The site on this Planctomycetaceae MoaD/ThiS family protein offers little charge to pair with. Its strands and loops present mostly nonpolar side chains and backbone groups, so a binder must fit greasy surfaces without stranding polar atoms. Our binder is a nanobody. All structures and binding outcomes here are computational estimates, and none has been measured.

Target: MRIHVELPSSLLHESGATPQISVTASSPLDAVQQLGRRFPQLEKRLFDSEGHLFPYLTMLHNGHPLLPAQMRAVACQDGDKLEIMTLAGGG

Starting nanobody: QVKLEESGGGSVQTGGSLRLTCAASGRIKIVLNMGWFRQAPGKEREFVSGINLSDGSTGYADSVKGRFTISRDNAKNTVDLQMNSLKPEDTAIYYCAAIIDVSTRSGTEVRLYWGQGTQVTVSS

The two are predicted to dock like this:
Amino acid sequence: MRIHVELPSSLLHESGATPQISVTASSPLDAVQQLGRRFPQLEKRLFDSEGHLFPYLTMLHNGHPLLPAQMRAVACQDGDKLEIMTLAGGG
Amino acid sequence: QVKLEESGGGSVQTGGSLRLTCAASGRIKIVLNMGWFRQAPGKEREFVSGINLSDGSTGYADSVKGRFTISRDNAKNTVDLQMNSLKPEDTAIYYCAAIIDVSTRSGTEVRLYWGQGTQVTVSS
């Protein structure tokens, strides 16, 4: 499933990533894990040392906030939009 | 409509403790997460601690781990930051931030809010 991920500017600083990135993923969590593997600075800003998303991040799937359990359980469909929001104002 | 208010700041000596509270009020569907940031004079604002209000998971900056504890009260839409073993390096304005779902029947809306800040001063 082709997913369109929108990232806030605060996560992009010196990462090499663009504000909008498409990935092929089965779930919202799979999508952001792929981005972390592609862009090491994003991985540090998205995941703690144990591989969990930081609690100050929120994912919106087609505008609707996902609970943590839904991030892996929700199946993605082609053209889905995933928006990452963060409390952090910068790196 | 929605606002975040910090309280509990002040001055203490090195080794002392303070407890900050942040309260979200106004027209809110649900608060998704809340956290604390700080800014010392001449420095960039930095993350201190955050909590996801849906599952209670917490995160801390390395500089405060073991000394600061964040906790929540979902019924009141508040979080507290217990700051123990304070050091002069902890001196800063502490800001509350929250991601809040303010959706209505007419549409989905999720926004980031900031408080006004509360001063914490730690003297040697």

Residues are numbered sequentially along each chain, not by an antibody scheme. Each mutant is made from, and compared with, the parent: the best design so far.

## Mutant 1

With alanine in place of Asn33, the nanobody is predicted to bind much more weakly than the parent. In CDR1, Asn33 hydrogen-bonds to the target's Thr58 and the backbone of Pro55 and Leu57, and rests against Tyr56 and Leu87. A methyl group cannot make those bonds, which may be why no reliable complex emerges.

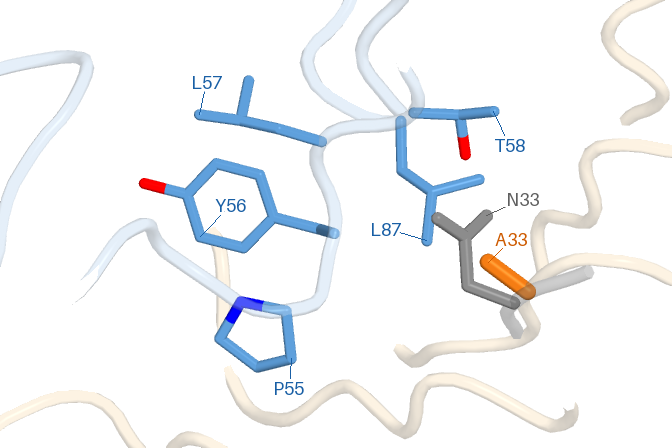
Alanine in place of Asn33 near target Pro55, Leu57 and Thr58, with the old side chain gray, the new one orange and target residues blue. Throughout, dashed lines are the polar contacts of just the one model drawn; some don't hold up in repeat predictions, and the text doesn't count them.

## Mutant 2

Asparagine in place of Gly59 and arginine in place of Ala97, versus the parent: much weaker predicted binding. Gly59 (CDR2) grazes the target's Pro55, and Ala97 (CDR3) its Leu87. The mutant finds no dependable placement. Crowding is plausible, but either mutation could be responsible.

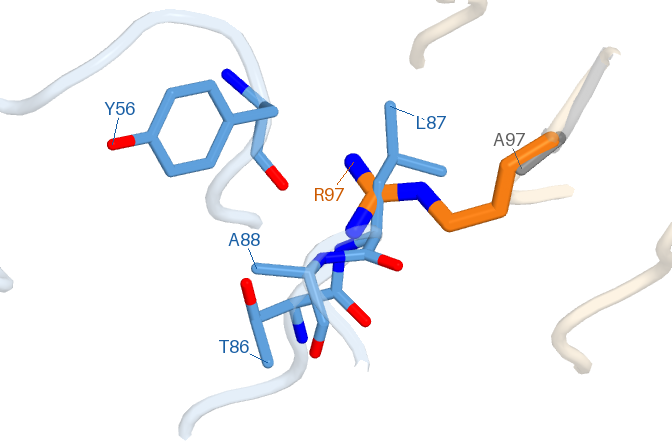
Arginine in place of Ala97, overlaid on the parent's pose near target Leu87 and Ala88.

## Mutant 3

We expect aspartate in place of Gly35 to weaken binding greatly. This CDR1 glycine just reaches the target's Leu87, and the mutant has no credible docked structure. There may be little room here, particularly for a charge beside leucine.

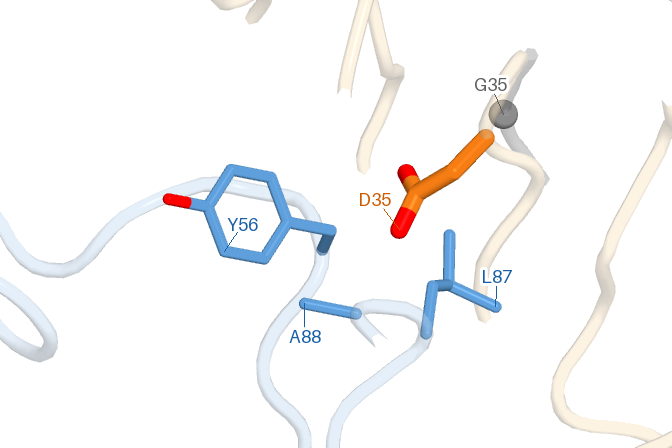
Aspartate in place of Gly35, overlaid on the parent's pose near target Tyr56 and Leu87.

## Mutant 4

The mutant with serine in place of Asn33 and lysine in place of the binder's Thr58 is a weaker predicted binder than the parent. Serine loses Asn33's hydrogen bonds and only brushes the target's Thr58 and Leu87, perhaps because it is too short. In CDR2, lysine skims target Pro55 just as threonine does. The contacts point to position 33, without isolating it.

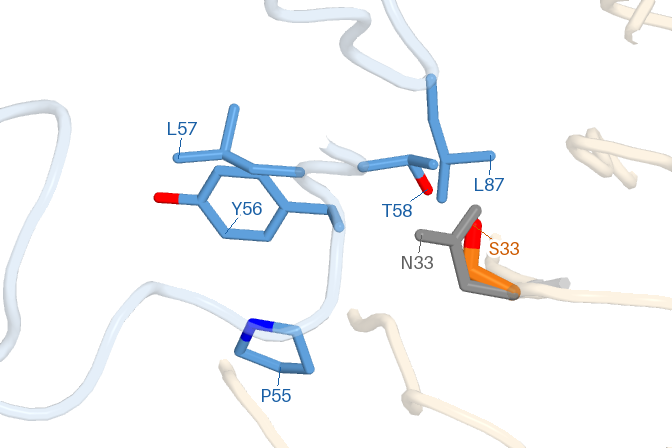
Serine in place of Asn33 near target Pro55, Leu57, Thr58 and Leu87.

## Mutant 5

Glycine in place of Leu32, versus the parent: much weaker in the prediction. This CDR1 leucine lies against the target's Pro65, and without it the complex cannot be modelled reliably. Glycine removes a nonpolar contact and may also loosen the loop.

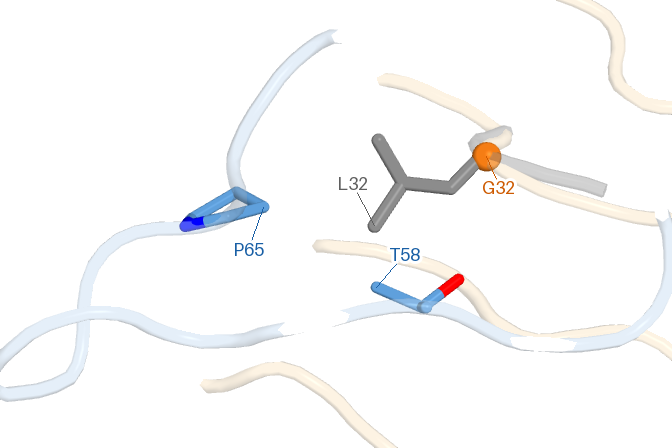
Glycine in place of Leu32, overlaid on the parent's pose near target Thr58 and Pro65.

## Mutant 6

Valine in place of Ile99, with phenylalanine in place of Leu112, is expected to weaken binding sharply. Both sit in CDR3: Ile99 covers the target's Thr58, Met85, Thr86 and Leu87, while Leu112 also meets Leu87. No convincing complex forms. Both mutations stay hydrophobic, so shape probably matters at one position or both.

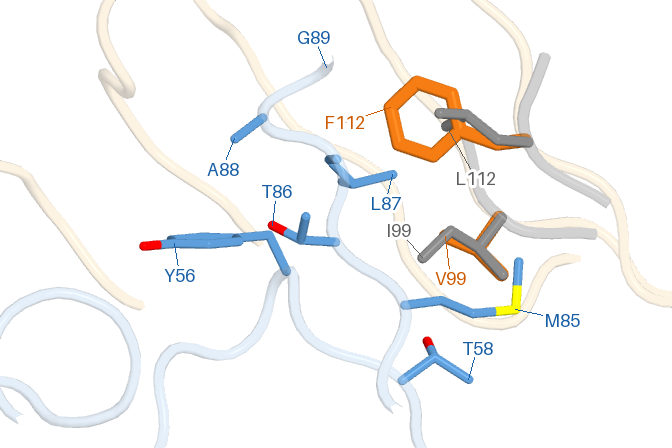
Valine in place of Ile99 and phenylalanine in place of Leu112, near target Met85, Thr86 and Leu87.

## Mutant 7

With proline in place of Gly35 and valine in place of Ser57, we have a much weaker predicted binder. Gly35 makes glancing contact with the target's Leu87, and Ser57 (CDR2) with its Pro55. The mutant's placement is unresolved. Proline could crowd or distort position 35, though valine may contribute.

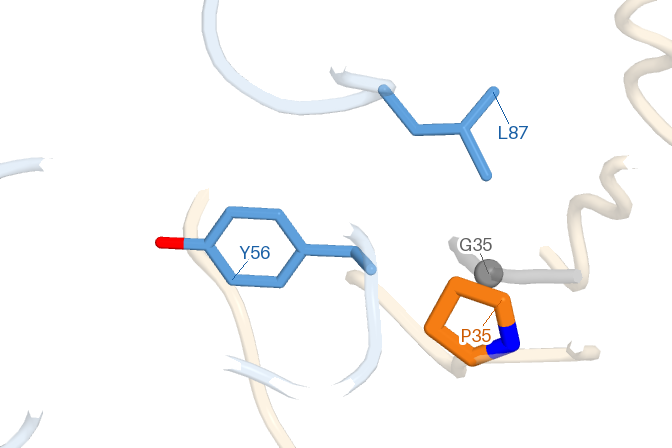
Proline in place of Gly35 near target Tyr56 and Leu87.

## Mutant 8

Aspartate in place of Asn52 and arginine in place of Ser57, versus the parent: stronger predicted binding. In CDR2, aspartate keeps asparagine's contact with the target's Pro55. Where serine only skims Pro55, the longer arginine hydrogen-bonds to the backbone of target Leu53. That bond is a plausible cause, although neither mutation is tested alone. Both pass into the new parent.

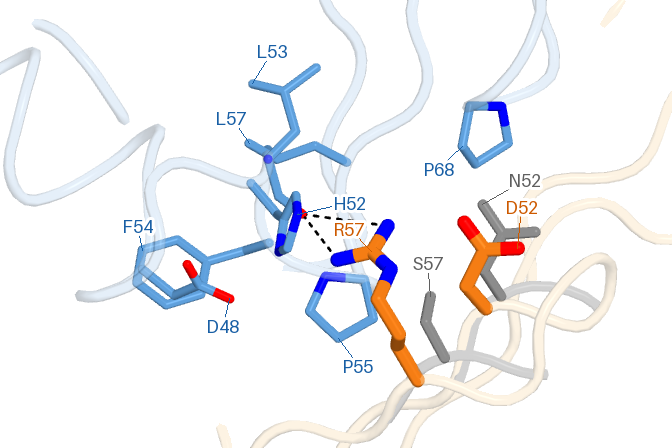
Aspartate in place of Asn52 and arginine in place of Ser57, near target Leu53 and Pro55.

## Mutant 9

Tyrosine in place of Asp101 is expected to weaken binding. The CDR3 aspartate hardly reaches the target's Pro65, whereas tyrosine lies against it and hydrogen-bonds to His64. Meanwhile, the binder's Thr108 loses contact with that histidine. The exchange looks reasonable, and the contacts do not clearly explain the decline.

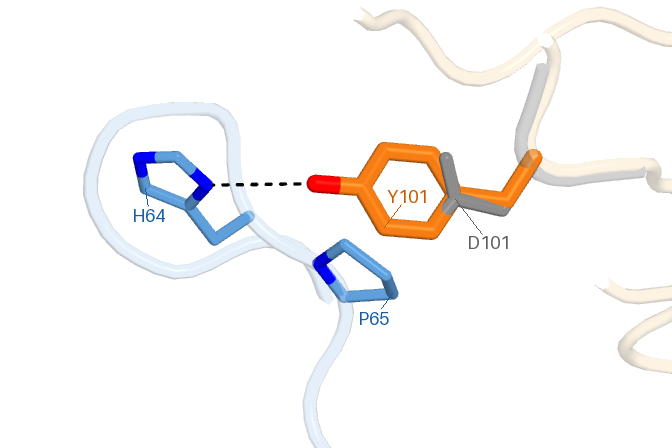
Tyrosine in place of Asp101 near target His64 and Pro65.

## Mutant 10

The mutant with tyrosine in place of Gly59 is predicted to bind far more weakly than the parent. Glycine's light touch on the target's Pro55 gives way to no trustworthy complex. A long, rigid aromatic side chain may not fit here.

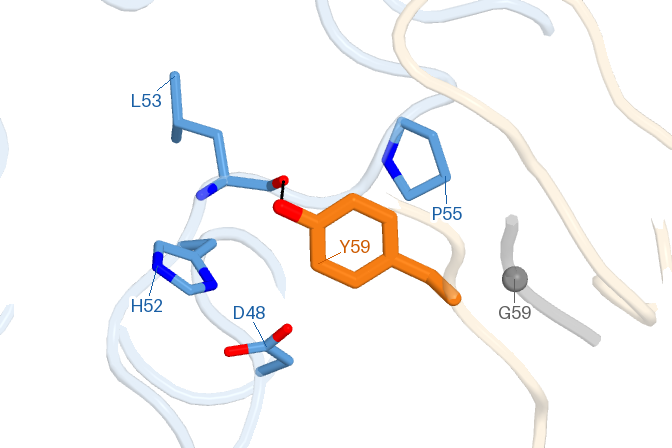
Tyrosine in place of Gly59 near target His52, Leu53 and Pro55.

## Mutant 11

Phenylalanine in place of Leu32 and proline in place of Gly59, versus the parent: much weaker computed binding. The original residues face the target's Pro65 and Pro55, respectively, and the mutant docks unreliably. Either the ring's bulk or proline's backbone constraint could be at fault.

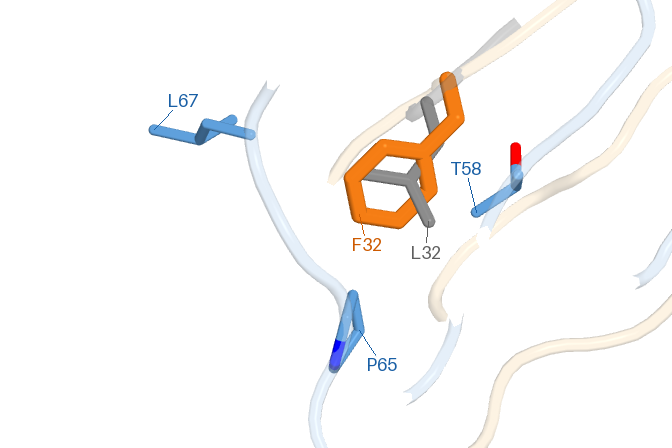
Phenylalanine in place of Leu32 near target Thr58, Pro65 and Leu67.

## Mutant 12

We expect serine in place of Asn33, with glutamate in place of Asp52, to weaken binding greatly. Serine again loses the hydrogen bonds, merely brushing the target's Pro55, Tyr56, Thr58 and Leu87. Glutamate retains the Pro55 contact and also reaches target Pro68. Both serine mutants suggest that the amide at position 33 matters, though glutamate may add its own cost.

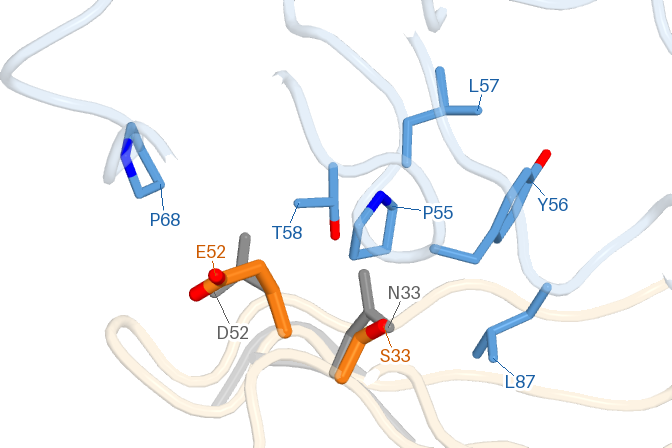
Serine in place of Asn33 and glutamate in place of Asp52, near target Pro55, Thr58 and Pro68.

## Mutant 13

With tyrosine in place of Leu32 and alanine in place of Gly59, the nanobody is a weaker predicted binder than the parent. Tyrosine keeps the target's Pro65 and adds its Thr58. Alanine settles against target Pro55 and Tyr56, going beyond glycine's faint contact. The binder's Thr108 loses target His64, but the cause of the decline remains unclear.

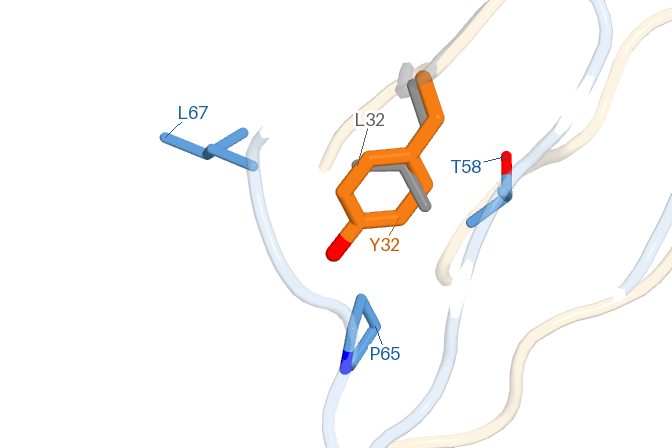
Tyrosine in place of Leu32 near target Thr58 and Pro65.

## Mutant 14

Isoleucine in place of Gly59 and tyrosine in place of Asp101, versus the parent: stronger predicted binding. Isoleucine covers the target's Phe54, Pro55 and Tyr56, where glycine only grazes Pro55, and the binder's Arg57 now leans on Pro55 too. Tyr101 again engages target His64 and Pro65, while binder Thr108 loses His64.

Tyr101 alone sets this same parent back, so the gain points to isoleucine, whose branched hydrocarbon presumably suits this ring-rich patch. Both mutations are carried forward.

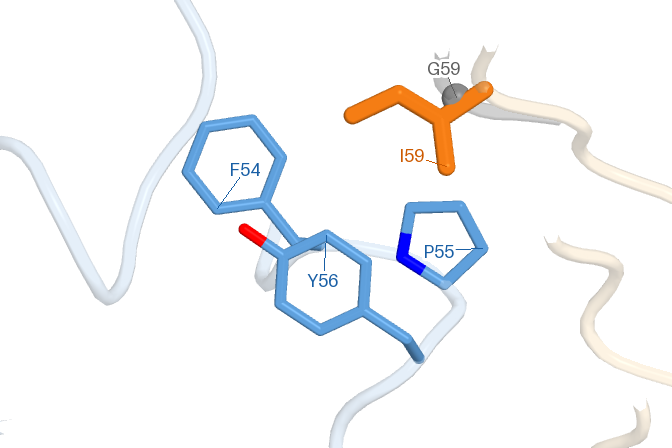
Isoleucine in place of Gly59 near target Phe54, Pro55 and Tyr56.

## Mutant 15

Asparagine in place of Arg57, with glutamate in place of Tyr101, is expected to weaken binding sharply. Asparagine holds no consistent target contact, giving up arginine's hold on Leu53 and Pro55. Glutamate trades the target's His64 and Pro65 for a salt bridge with its Arg45, and the nanobody docks differently. That ion pair apparently cannot make up for the original arrangement.

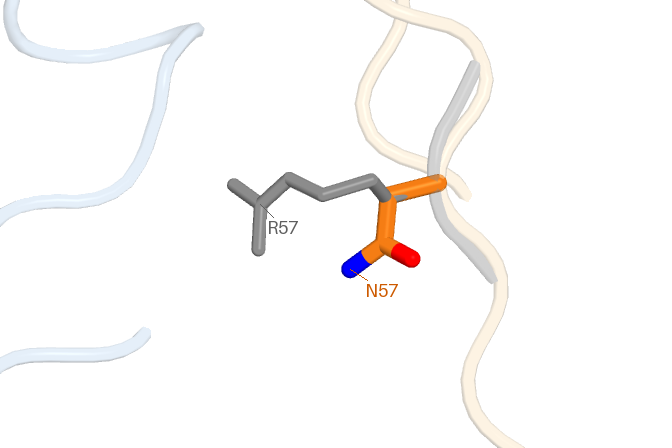
Asparagine in place of Arg57, with the parent overlaid on the new pose and no target residue close enough to draw.

## Mutant 16

The mutant with serine in place of Ala97 is a stronger predicted binder than the parent. Alanine scarcely meets the target's Leu87, whereas serine rests against it and hydrogen-bonds to its backbone. A small hydroxyl seems to supply a partner without crowding. The binder's Asn33 loses its contact with target Tyr56 and its bond to target Thr58, but keeps its bonds to the backbone. This becomes the parent.

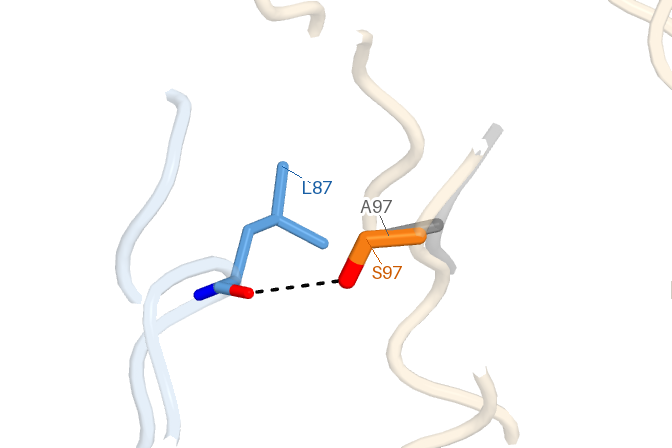
Serine in place of Ala97 beside target Leu87.

## Mutant 17

Arginine in place of Gly35 and methionine in place of Leu112, versus the parent: much weaker predicted binding. Gly35 borders the target's Leu87, and Leu112 lies against Leu87 and Gly89. No well-defined complex results. Crowding at position 35 would fit every substitution tried there, although methionine may share the blame.

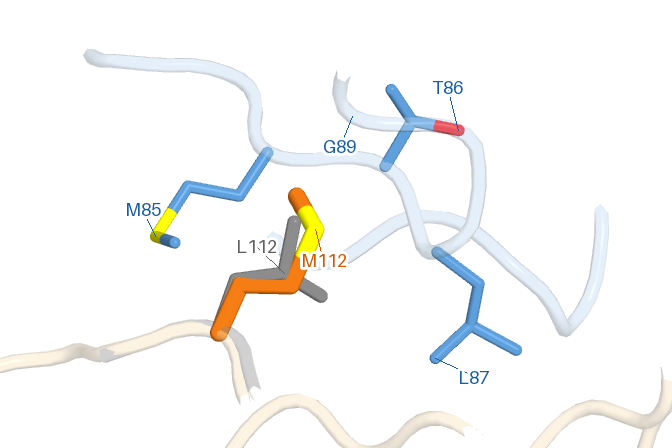
Methionine in place of Leu112, overlaid on the parent's pose near target Leu87 and Gly89.

## The design and its target

The best design is mutant 16, carrying Asp52, Arg57, Ile59, Ser97 and Tyr101. It is predicted to bind far more strongly than the starting nanobody, with a confidently modelled interface.

Final nanobody: QVKLEESGGGSVQTGGSLRLTCAASGRIKIVLNMGWFRQAPGKEREFVSGIDLSDGRTIYADSVKGRFTISRDNAKNTVDLQMNSLKPEDTAIYYCSAIIYVSTRSGTEVRLYWGQGTQVTVSS

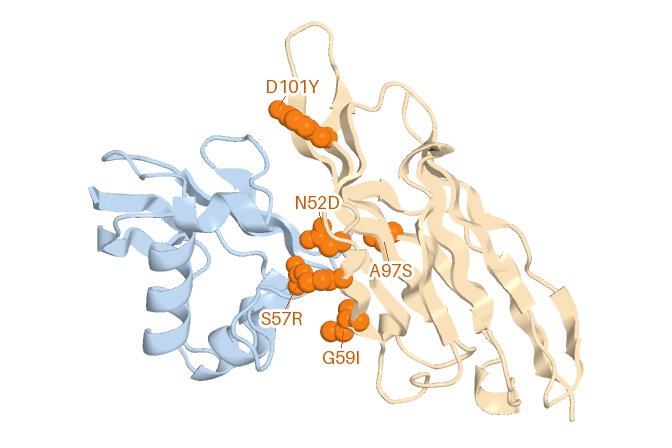
The final complex, with the target pale blue, the binder pale orange and side chains that differ from the start as orange spheres.

The predictions favor nonpolar cover over three parts of this target. Binder Ile59 and framework Phe47 serve the patch from Phe54 to Tyr56. Binder Leu32 and Val110 meet Pro65. Binder Ile99, Leu112 and framework Phe37 and Trp114 cover the stretch from Met85 to Gly89. The framework residues and Val110 are never varied, so their roles rest on contacts alone.

The favored polar groups reach the target's backbone: the Asn33 amide at Pro55 and Leu57, the small Ser97 hydroxyl at Leu87 and, less certainly, the long Arg57 at Leu53. Asp52 and Tyr101 are retained without evidence that either helps alone.

The predictions argue against shortening Asn33, stripping Leu32 of its side chain, replacing Gly35 or putting tyrosine at position 59. Paired mutations also counsel caution with aromatics at position 32 and with reshaping Ile99 or Leu112. Added contacts alone do not ensure stronger predicted binding.